Engineer: The target is bacterial ribose 5-phosphate isomerase B, and the site spans a helix and neighbouring strands and loops. The binder is a nanobody, with residues numbered sequentially along each chain.

Target sequence: MRTVLLASDHAGFEMKKTLLAHLESRGFDVVDHGTHSTESCDYPVLAHKLCEAVKHTGCTGILICGTGIGVSITANRHAEIRAALCFTELHARLARRHNNANVLCLGARMTGTELAGAIVDAFLETRFEGGRHQRRLDMIQQRT

Starting nanobody: EVQLVESGGGLVQAGGSLRLSCVASGIGSNFDYAAWYRQPPGNERDWVATILRGRLTYADSVKGRFTVSRDNAKNTLYLQMNSLEPEDTATYYCWDLPRLIWGQGTLVTVSS

Computed backbone of the complex, before any changes:
Amino acid sequence: MRTVLLASDHAGFEMKKTLLAHLESRGFDVVDHGTHSTESCDYPVLAHKLCEAVKHTGCTGILICGTGIGVSITANRHAEIRAALCFTELHARLARRHNNANVLCLGARMTGTELAGAIVDAFLETRFEGGRHQRRLDMIQQRT
Amino acid sequence: EVQLVESGGGLVQAGGSLRLSCVASGIGSNFDYAAWYRQPPGNERDWVATILRGRLTYADSVKGRFTVSRDNAKNTLYLQMNSLEPEDTATYYCWDLPRLIWGQGTLVTVSS
């Protein structure tokens, strides 16, 4: 059973609940790191928490905020994280195949519920291709 | 409020064994998702082992020597350390994934 880590701010709370049910229906084990209500909260706090959990577990993470942009920027501050903001299934597939993305970012105000589920499915089903793509990933890690 | 308390550390000679315990207090702790880390003197925290709902993984440096287990009835996570080497000297920490909390650590010193 694969474990998926999930977090959102208040803007992504309802989408997070929908995706939690979606993932469980597909047999995934889900750990929800919050937020747990619609009360306003700071998305960087949730994004940092999720990314630390991804680093320690190697599990795939999913982050949701209003546009997905803020959580994507925050997540990519972590050296071990390759976060991809996705608006389509093709973004999700290529982020996996070419960039070995380990965190998916979604914008709840930008993405409908059915499309969000399709993007999540594509992200979790798609494998990294390796090869020439690995060399480019190594270059991302080395800031000189 | 959940707190993690490690115990079982101490001084041991090379080749010896120790069992570390991490006890969680508070509502809802069960160590289904947890890890052990260690921090050698003057160094960064290093990953030792992880448990994700029964699946165990270990750092290469401890494979075959260290074993993670748990006792759900006592809400306790264990690290059995065998064939200890001086390089295993560190403060050992347990970590709970759902709450993202660390214990205070227990010192293990392995003498030659």

Analyst: Every structure and binding outcome here is a computational prediction, with no assay behind it. At the start, binder Y33 in CDR1 hydrogen-bonds to target D29 and rests against D29 and V31. In CDR2, R53 forms a salt bridge with target D29, and L52 meets target T57. CDR3 residues W95, L97 and L100 together cover target H33, K49, A53, H56 and T57, while framework Y37 and W102 contact target H56.

Engineer: Does Y33K+L100V improve binding over the starting design?

Analyst: No, predicted binding declines, and no reliable pose emerges. Lysine removes the ring lying against target D29 and V31, while valine shortens the side chain facing target H33, K49 and A53. Either could be responsible.

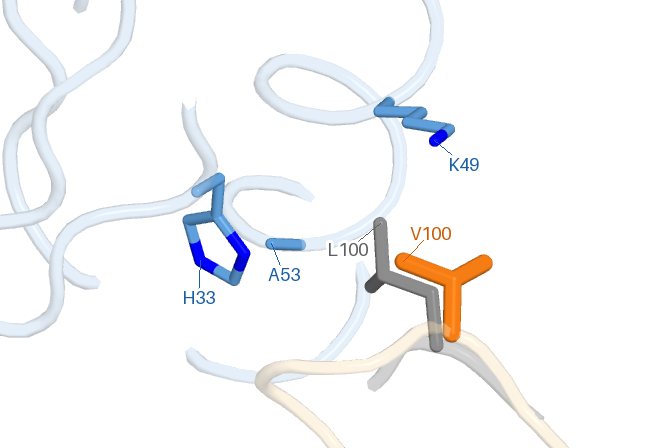
L100V is overlaid on the earlier pose, with the old side chain gray, the new one orange, and target H33, K49 and A53 blue. Here and below, any dashes link polar atoms that lie close in one sampled model; a bond that most other predictions lack is treated as absent in the text.

Engineer: How does Y33V+P98N compare in affinity?

Analyst: It is predicted to fall short of the start, with its placement uncertain. Valine cannot keep tyrosine's hydrogen bond to target D29. Binder P98 only grazes target V31 and H33, though replacing proline might also loosen CDR3.

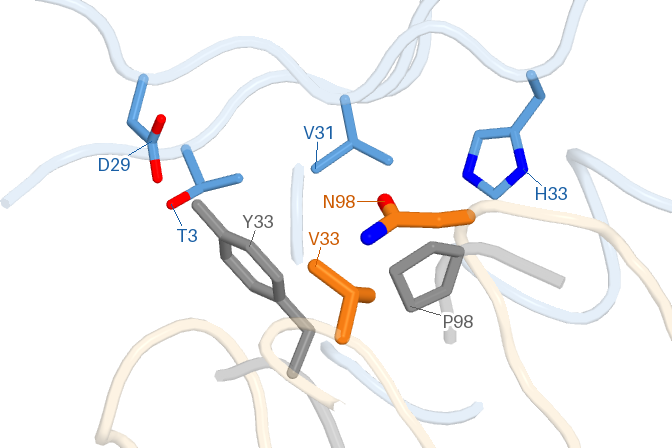
Y33V+P98N is shown with target T3, D29, V31 and H33.

Engineer: Would Y33S+L97F help or hurt?

Analyst: Hurt, according to the prediction, which gives no dependable pose. Serine is probably too short to replace tyrosine at target D29, and phenylalanine may crowd leucine's spot among target H33, A53 and T57.

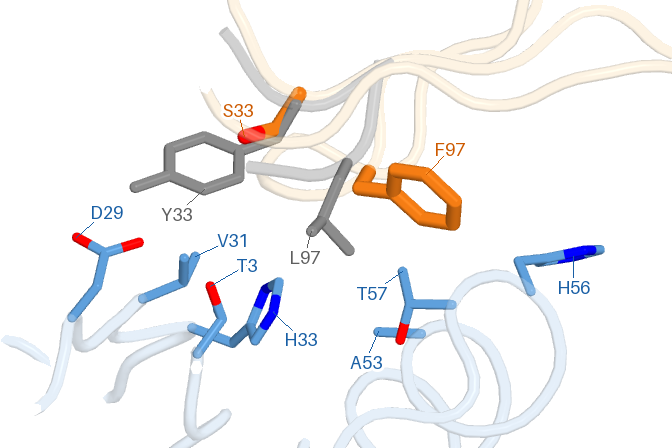
Y33S+L97F is overlaid on the earlier pose near target D29, V31, H33, A53 and T57.

Engineer: Is L52F+R53Y better, worse or a tie?

Analyst: Worse, as modelled, with the new contacts unresolved. Tyrosine lacks the charge for arginine's salt bridge to target D29, and phenylalanine adds bulk near target T57. The starting design remains the current lead.

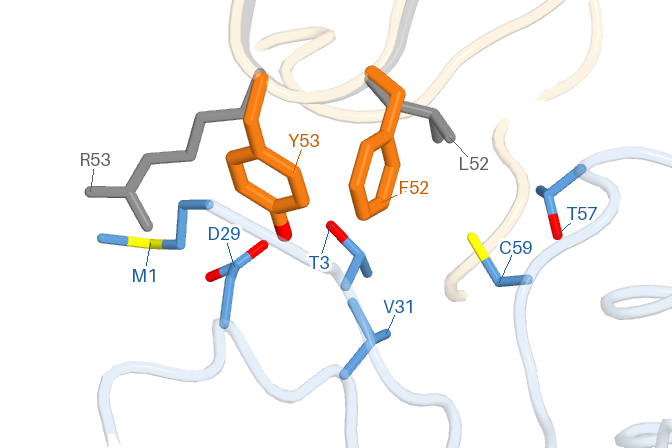
L52F+R53Y is overlaid on the earlier pose near target T3, D29, T57 and C59.

Engineer: Would P98V+L100V bind any differently?

Analyst: Yes, it is predicted to bind more strongly and becomes the current lead. Where proline only brushed the target, binder V98 makes a backbone hydrogen bond to target H33, plausibly because valine has the amide hydrogen that proline lacks. Binder V100 keeps contact with target K49 but gives up H33 and A53. Neither substitution can take sole credit.

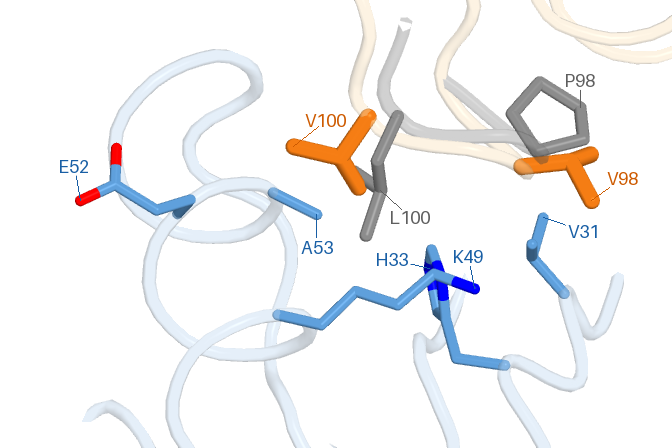
P98V+L100V is shown with target V31, H33, K49, E52 and A53.

Engineer: How does R55D+V100D change affinity?

Analyst: It is expected to lower it sharply, leaving no clear pose. Binder R55 has no steady target contact, whereas V100 leans on target K49. Aspartate might seem a natural partner for lysine, but it sacrifices nonpolar packing and is costly to bury. The charge reversal at binder position 55 may also contribute.

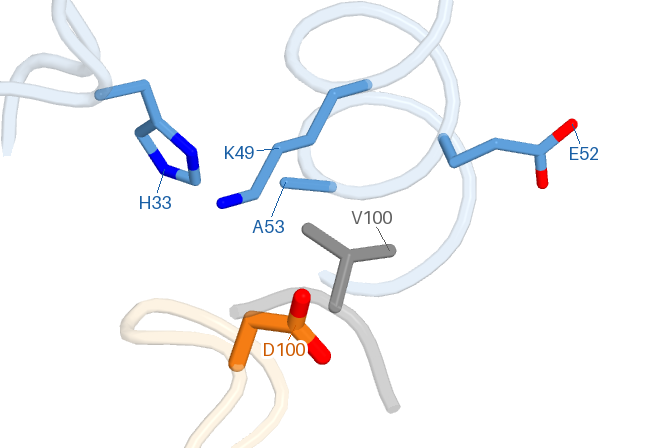
V100D is shown with target H33, K49, E52 and A53.

Engineer: Does L52I+L97S improve on the current lead?

Analyst: No, computed binding declines steeply, and the pose is uncertain. In the current lead, L52 only skims target T3 and C59, while L97 nestles against target L5, A53 and T57. A small polar serine probably suits that largely nonpolar patch poorly, though its effect is not isolated.

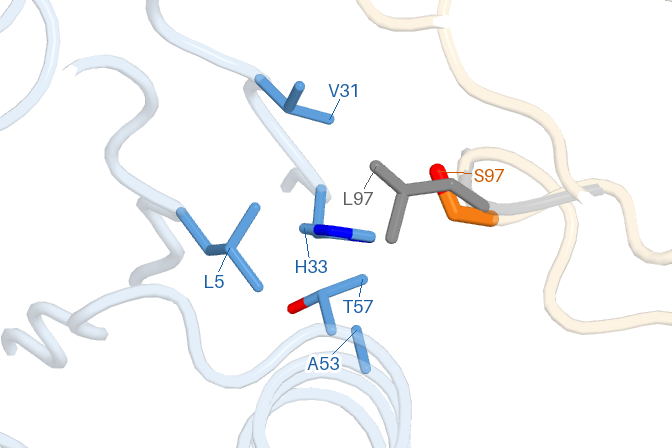
L97S is overlaid on the earlier pose near target L5, A53 and T57.

Engineer: How does V100A compare with the current lead?

Analyst: It falls far short in predicted affinity, without a trustworthy pose. This single substitution suggests that valine's contact with target K49 matters and that alanine's methyl group is too small to supply it.

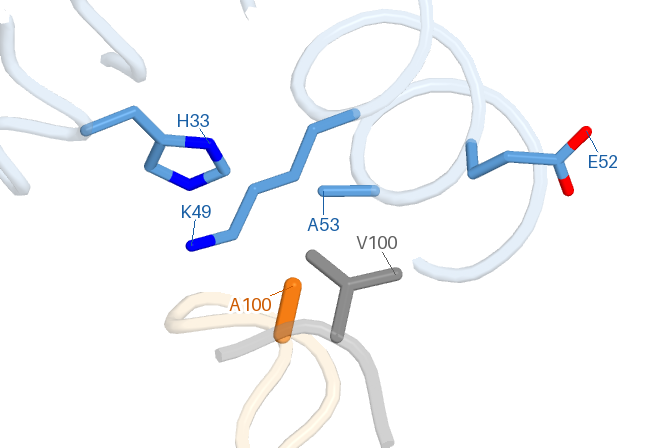
V100A is shown with target H33, K49, E52 and A53.

Engineer: Would V100W help or hurt?

Analyst: It is predicted to hurt, and the binder cannot be placed reliably. The large indole may not fit where valine meets target K49. Together with alanine, this points to a preference for moderate size.

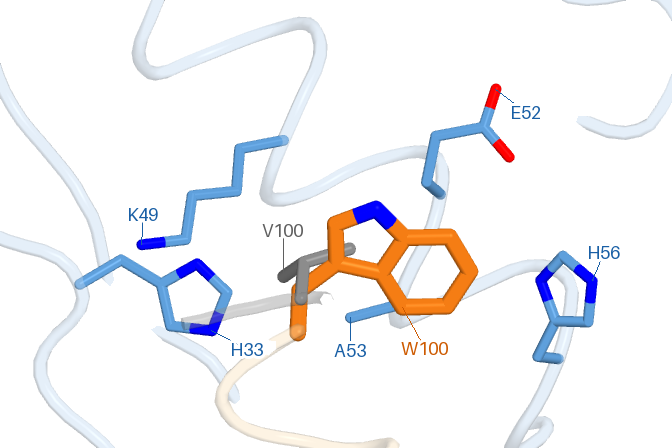
V100W is shown with target H33, K49, E52, A53 and H56.

Engineer: Is G54D better, worse or a tie?

Analyst: Better in the prediction, so it joins the current lead. Neither glycine nor aspartate at this CDR2 position touches the target steadily, so the contacts do not explain the gain.

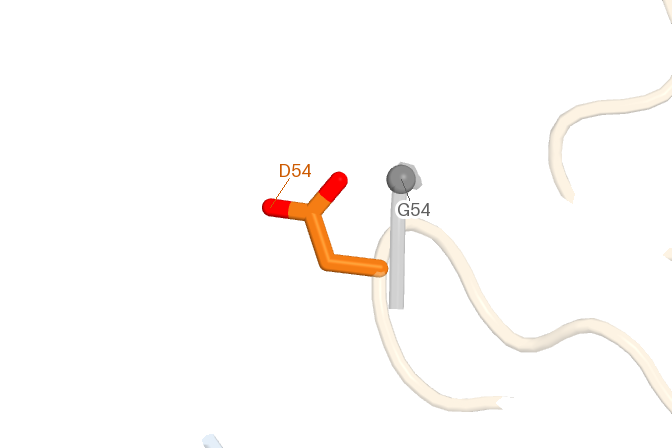
G54D is shown with no target residue close enough to draw.

Engineer: Would L97Y+V98W bind any differently?

Analyst: Yes, far more weakly as modelled, with no settled pose. Adjacent large aromatics in CDR3 may disrupt both the packing against target L5, A53 and T57 and the backbone hydrogen bond to target H33.

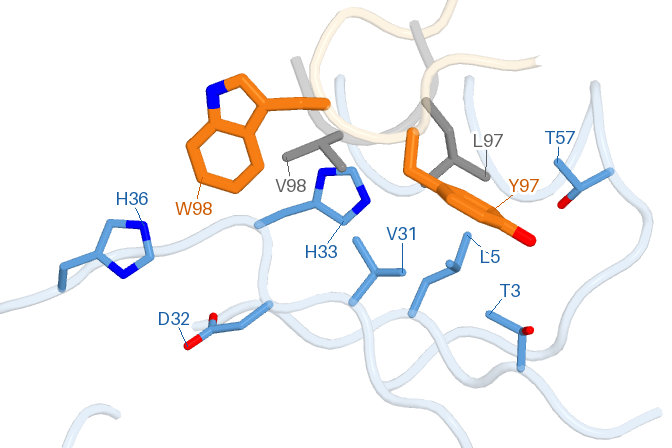
L97Y+V98W is shown with target L5, V31, H33 and T57.

Engineer: How does R53H+L97W change affinity?

Analyst: Predicted affinity drops greatly, and the new contacts are unclear. Histidine is shorter than arginine and mostly neutral, so it probably loses the salt bridge to target D29. Tryptophan may also overfill leucine's space beside target A53 and T57.

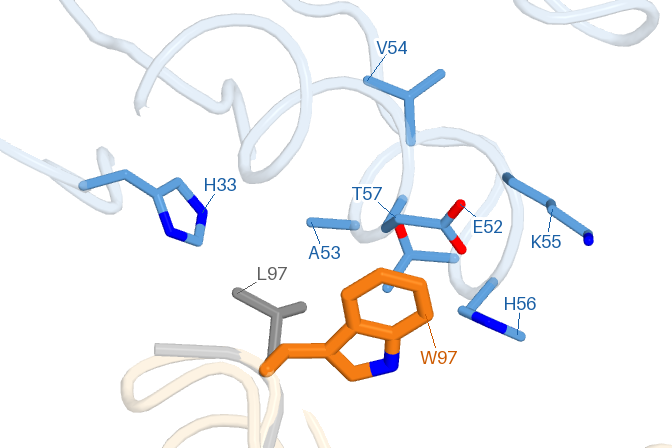
L97W is overlaid on the earlier pose near target H33, A53, H56 and T57.

Engineer: Does V98Y improve binding?

Analyst: No, predicted binding declines sharply, and no convincing pose remains. Binder V98 bonds to target H33 through the backbone, which tyrosine could do in principle. Its bulky ring may instead disturb the loop shape that this bond needs.

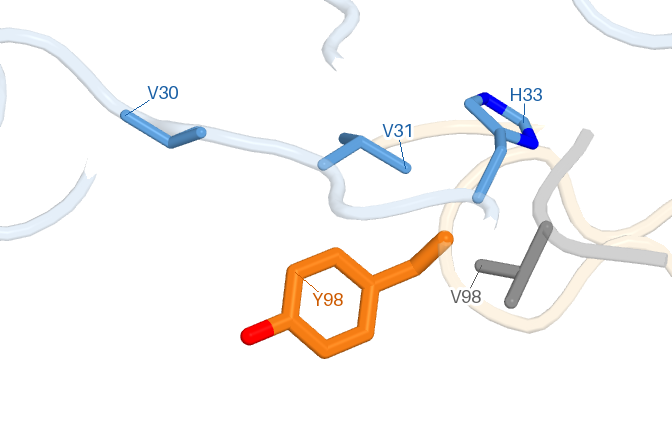
V98Y is shown with target V30, V31 and H33.

Engineer: How does L97M compare with the current lead?

Analyst: It falls short in computed affinity. Methionine keeps leucine's contacts with target L5 and T57 but loses A53. A flexible, unbranched chain may pack less snugly here.

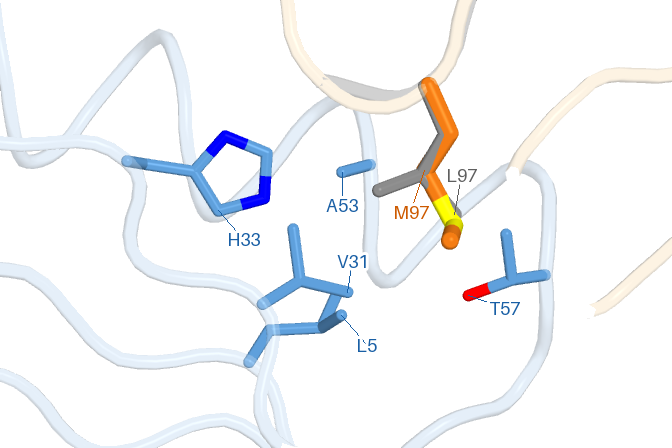
L97M is shown with target L5, A53 and T57.

Engineer: Would Y33V alone help or hurt?

Analyst: Hurt badly, by prediction, with the pose left in doubt. This isolates binder Y33, whose hydrogen bond to target D29 and ring contacts with D29 and V31 are probably more than valine can replace.

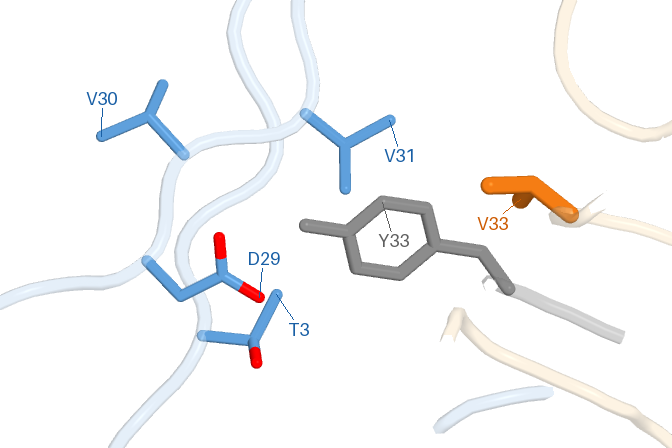
Y33V is shown with target T3, D29, V30 and V31.

Engineer: Is L52I+L97F better, worse or a tie?

Analyst: Worse as modelled, and the binder shifts. Its F97 keeps target L5 but trades A53 and T57 for T3 and V31, while position 52 moves from grazing target T3 and C59 to resting on D29. Binder Y37 and W47 reach target M1, and binder R55 forms a salt bridge with target D29. However, binder Y33 loses its hydrogen bond and packing with D29, and Y37 its hydrogen bond to the target H56 backbone. The new contacts apparently do not compensate.

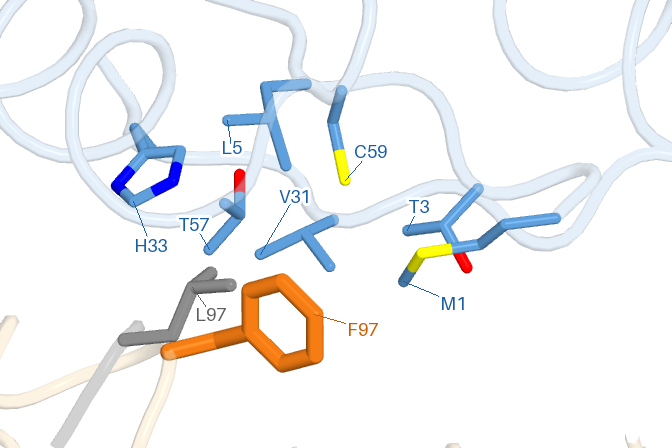
L97F is shown with target T3, L5, V31 and T57.

Engineer: How does L97V+R99E change affinity?

Analyst: It is predicted to raise it, making this the current lead. Binder R99 hardly meets the like-charged target K49, whereas E99 forms a salt bridge with it. Binder V97 keeps target T57 but releases L5 and A53, and binder V100 gains target E52. The charge pairing is a plausible cause, but neither substitution is tested alone.

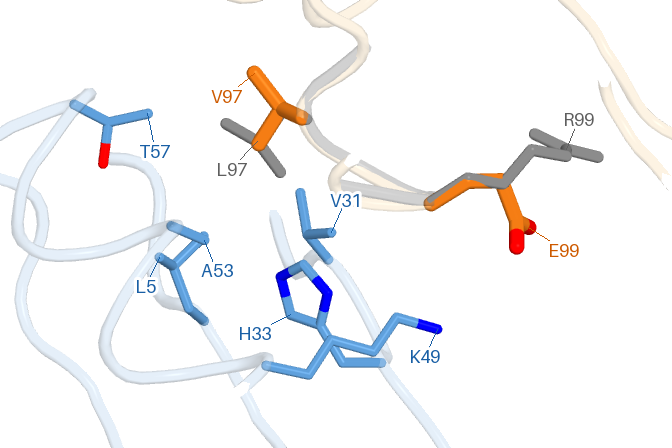
L97V+R99E is shown with target L5, K49, A53 and T57.

Engineer: Which design is best overall?

Analyst: The one carrying G54D+L97V+P98V+R99E+L100V. It is predicted to bind far better than the start, and its interface is modelled with confidence.

Final nanobody: EVQLVESGGGLVQAGGSLRLSCVASGIGSNFDYAAWYRQPPGNERDWVATILRDRLTYADSVKGRFTVSRDNAKNTLYLQMNSLEPEDTATYYCWDVVEVIWGQGTLVTVSS

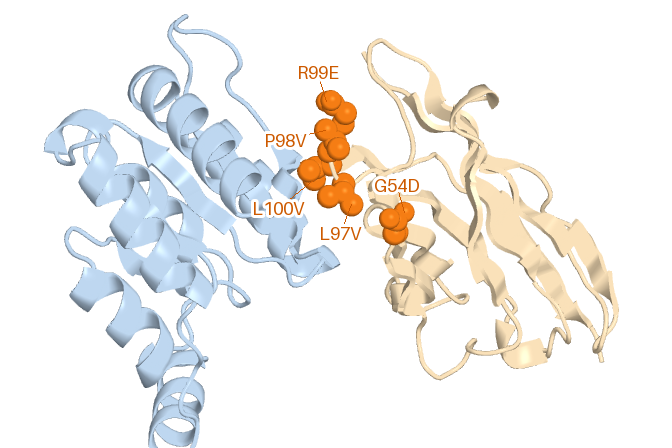
The whole final complex shows the target in pale blue and the binder in pale orange, with side chains that differ from the start as orange spheres.

Engineer: What does this target want from a binder?

Analyst: The predictions favor tyrosine at binder position 33 against target D29 and V31, with arginine at binder position 53 pairing with D29. Binder Y37, W95 and W102 surround target H56, though they are never varied. In CDR3, the favored combination has a branched aliphatic residue at 97 against target T57, valine at 98 with a backbone bond to target H33, glutamate at 99 opposite target K49, and valine at 100 against target K49 and E52. Aspartate at binder position 54 helps for reasons the contacts leave open.

The predictions disfavor losing binder Y33, methionine at 97, tyrosine at 98, and very small or very large side chains at 100. Replacing binder R53, putting serine or aromatics at 97, and putting aspartate at 100 also look best avoided, although that evidence comes only from paired substitutions.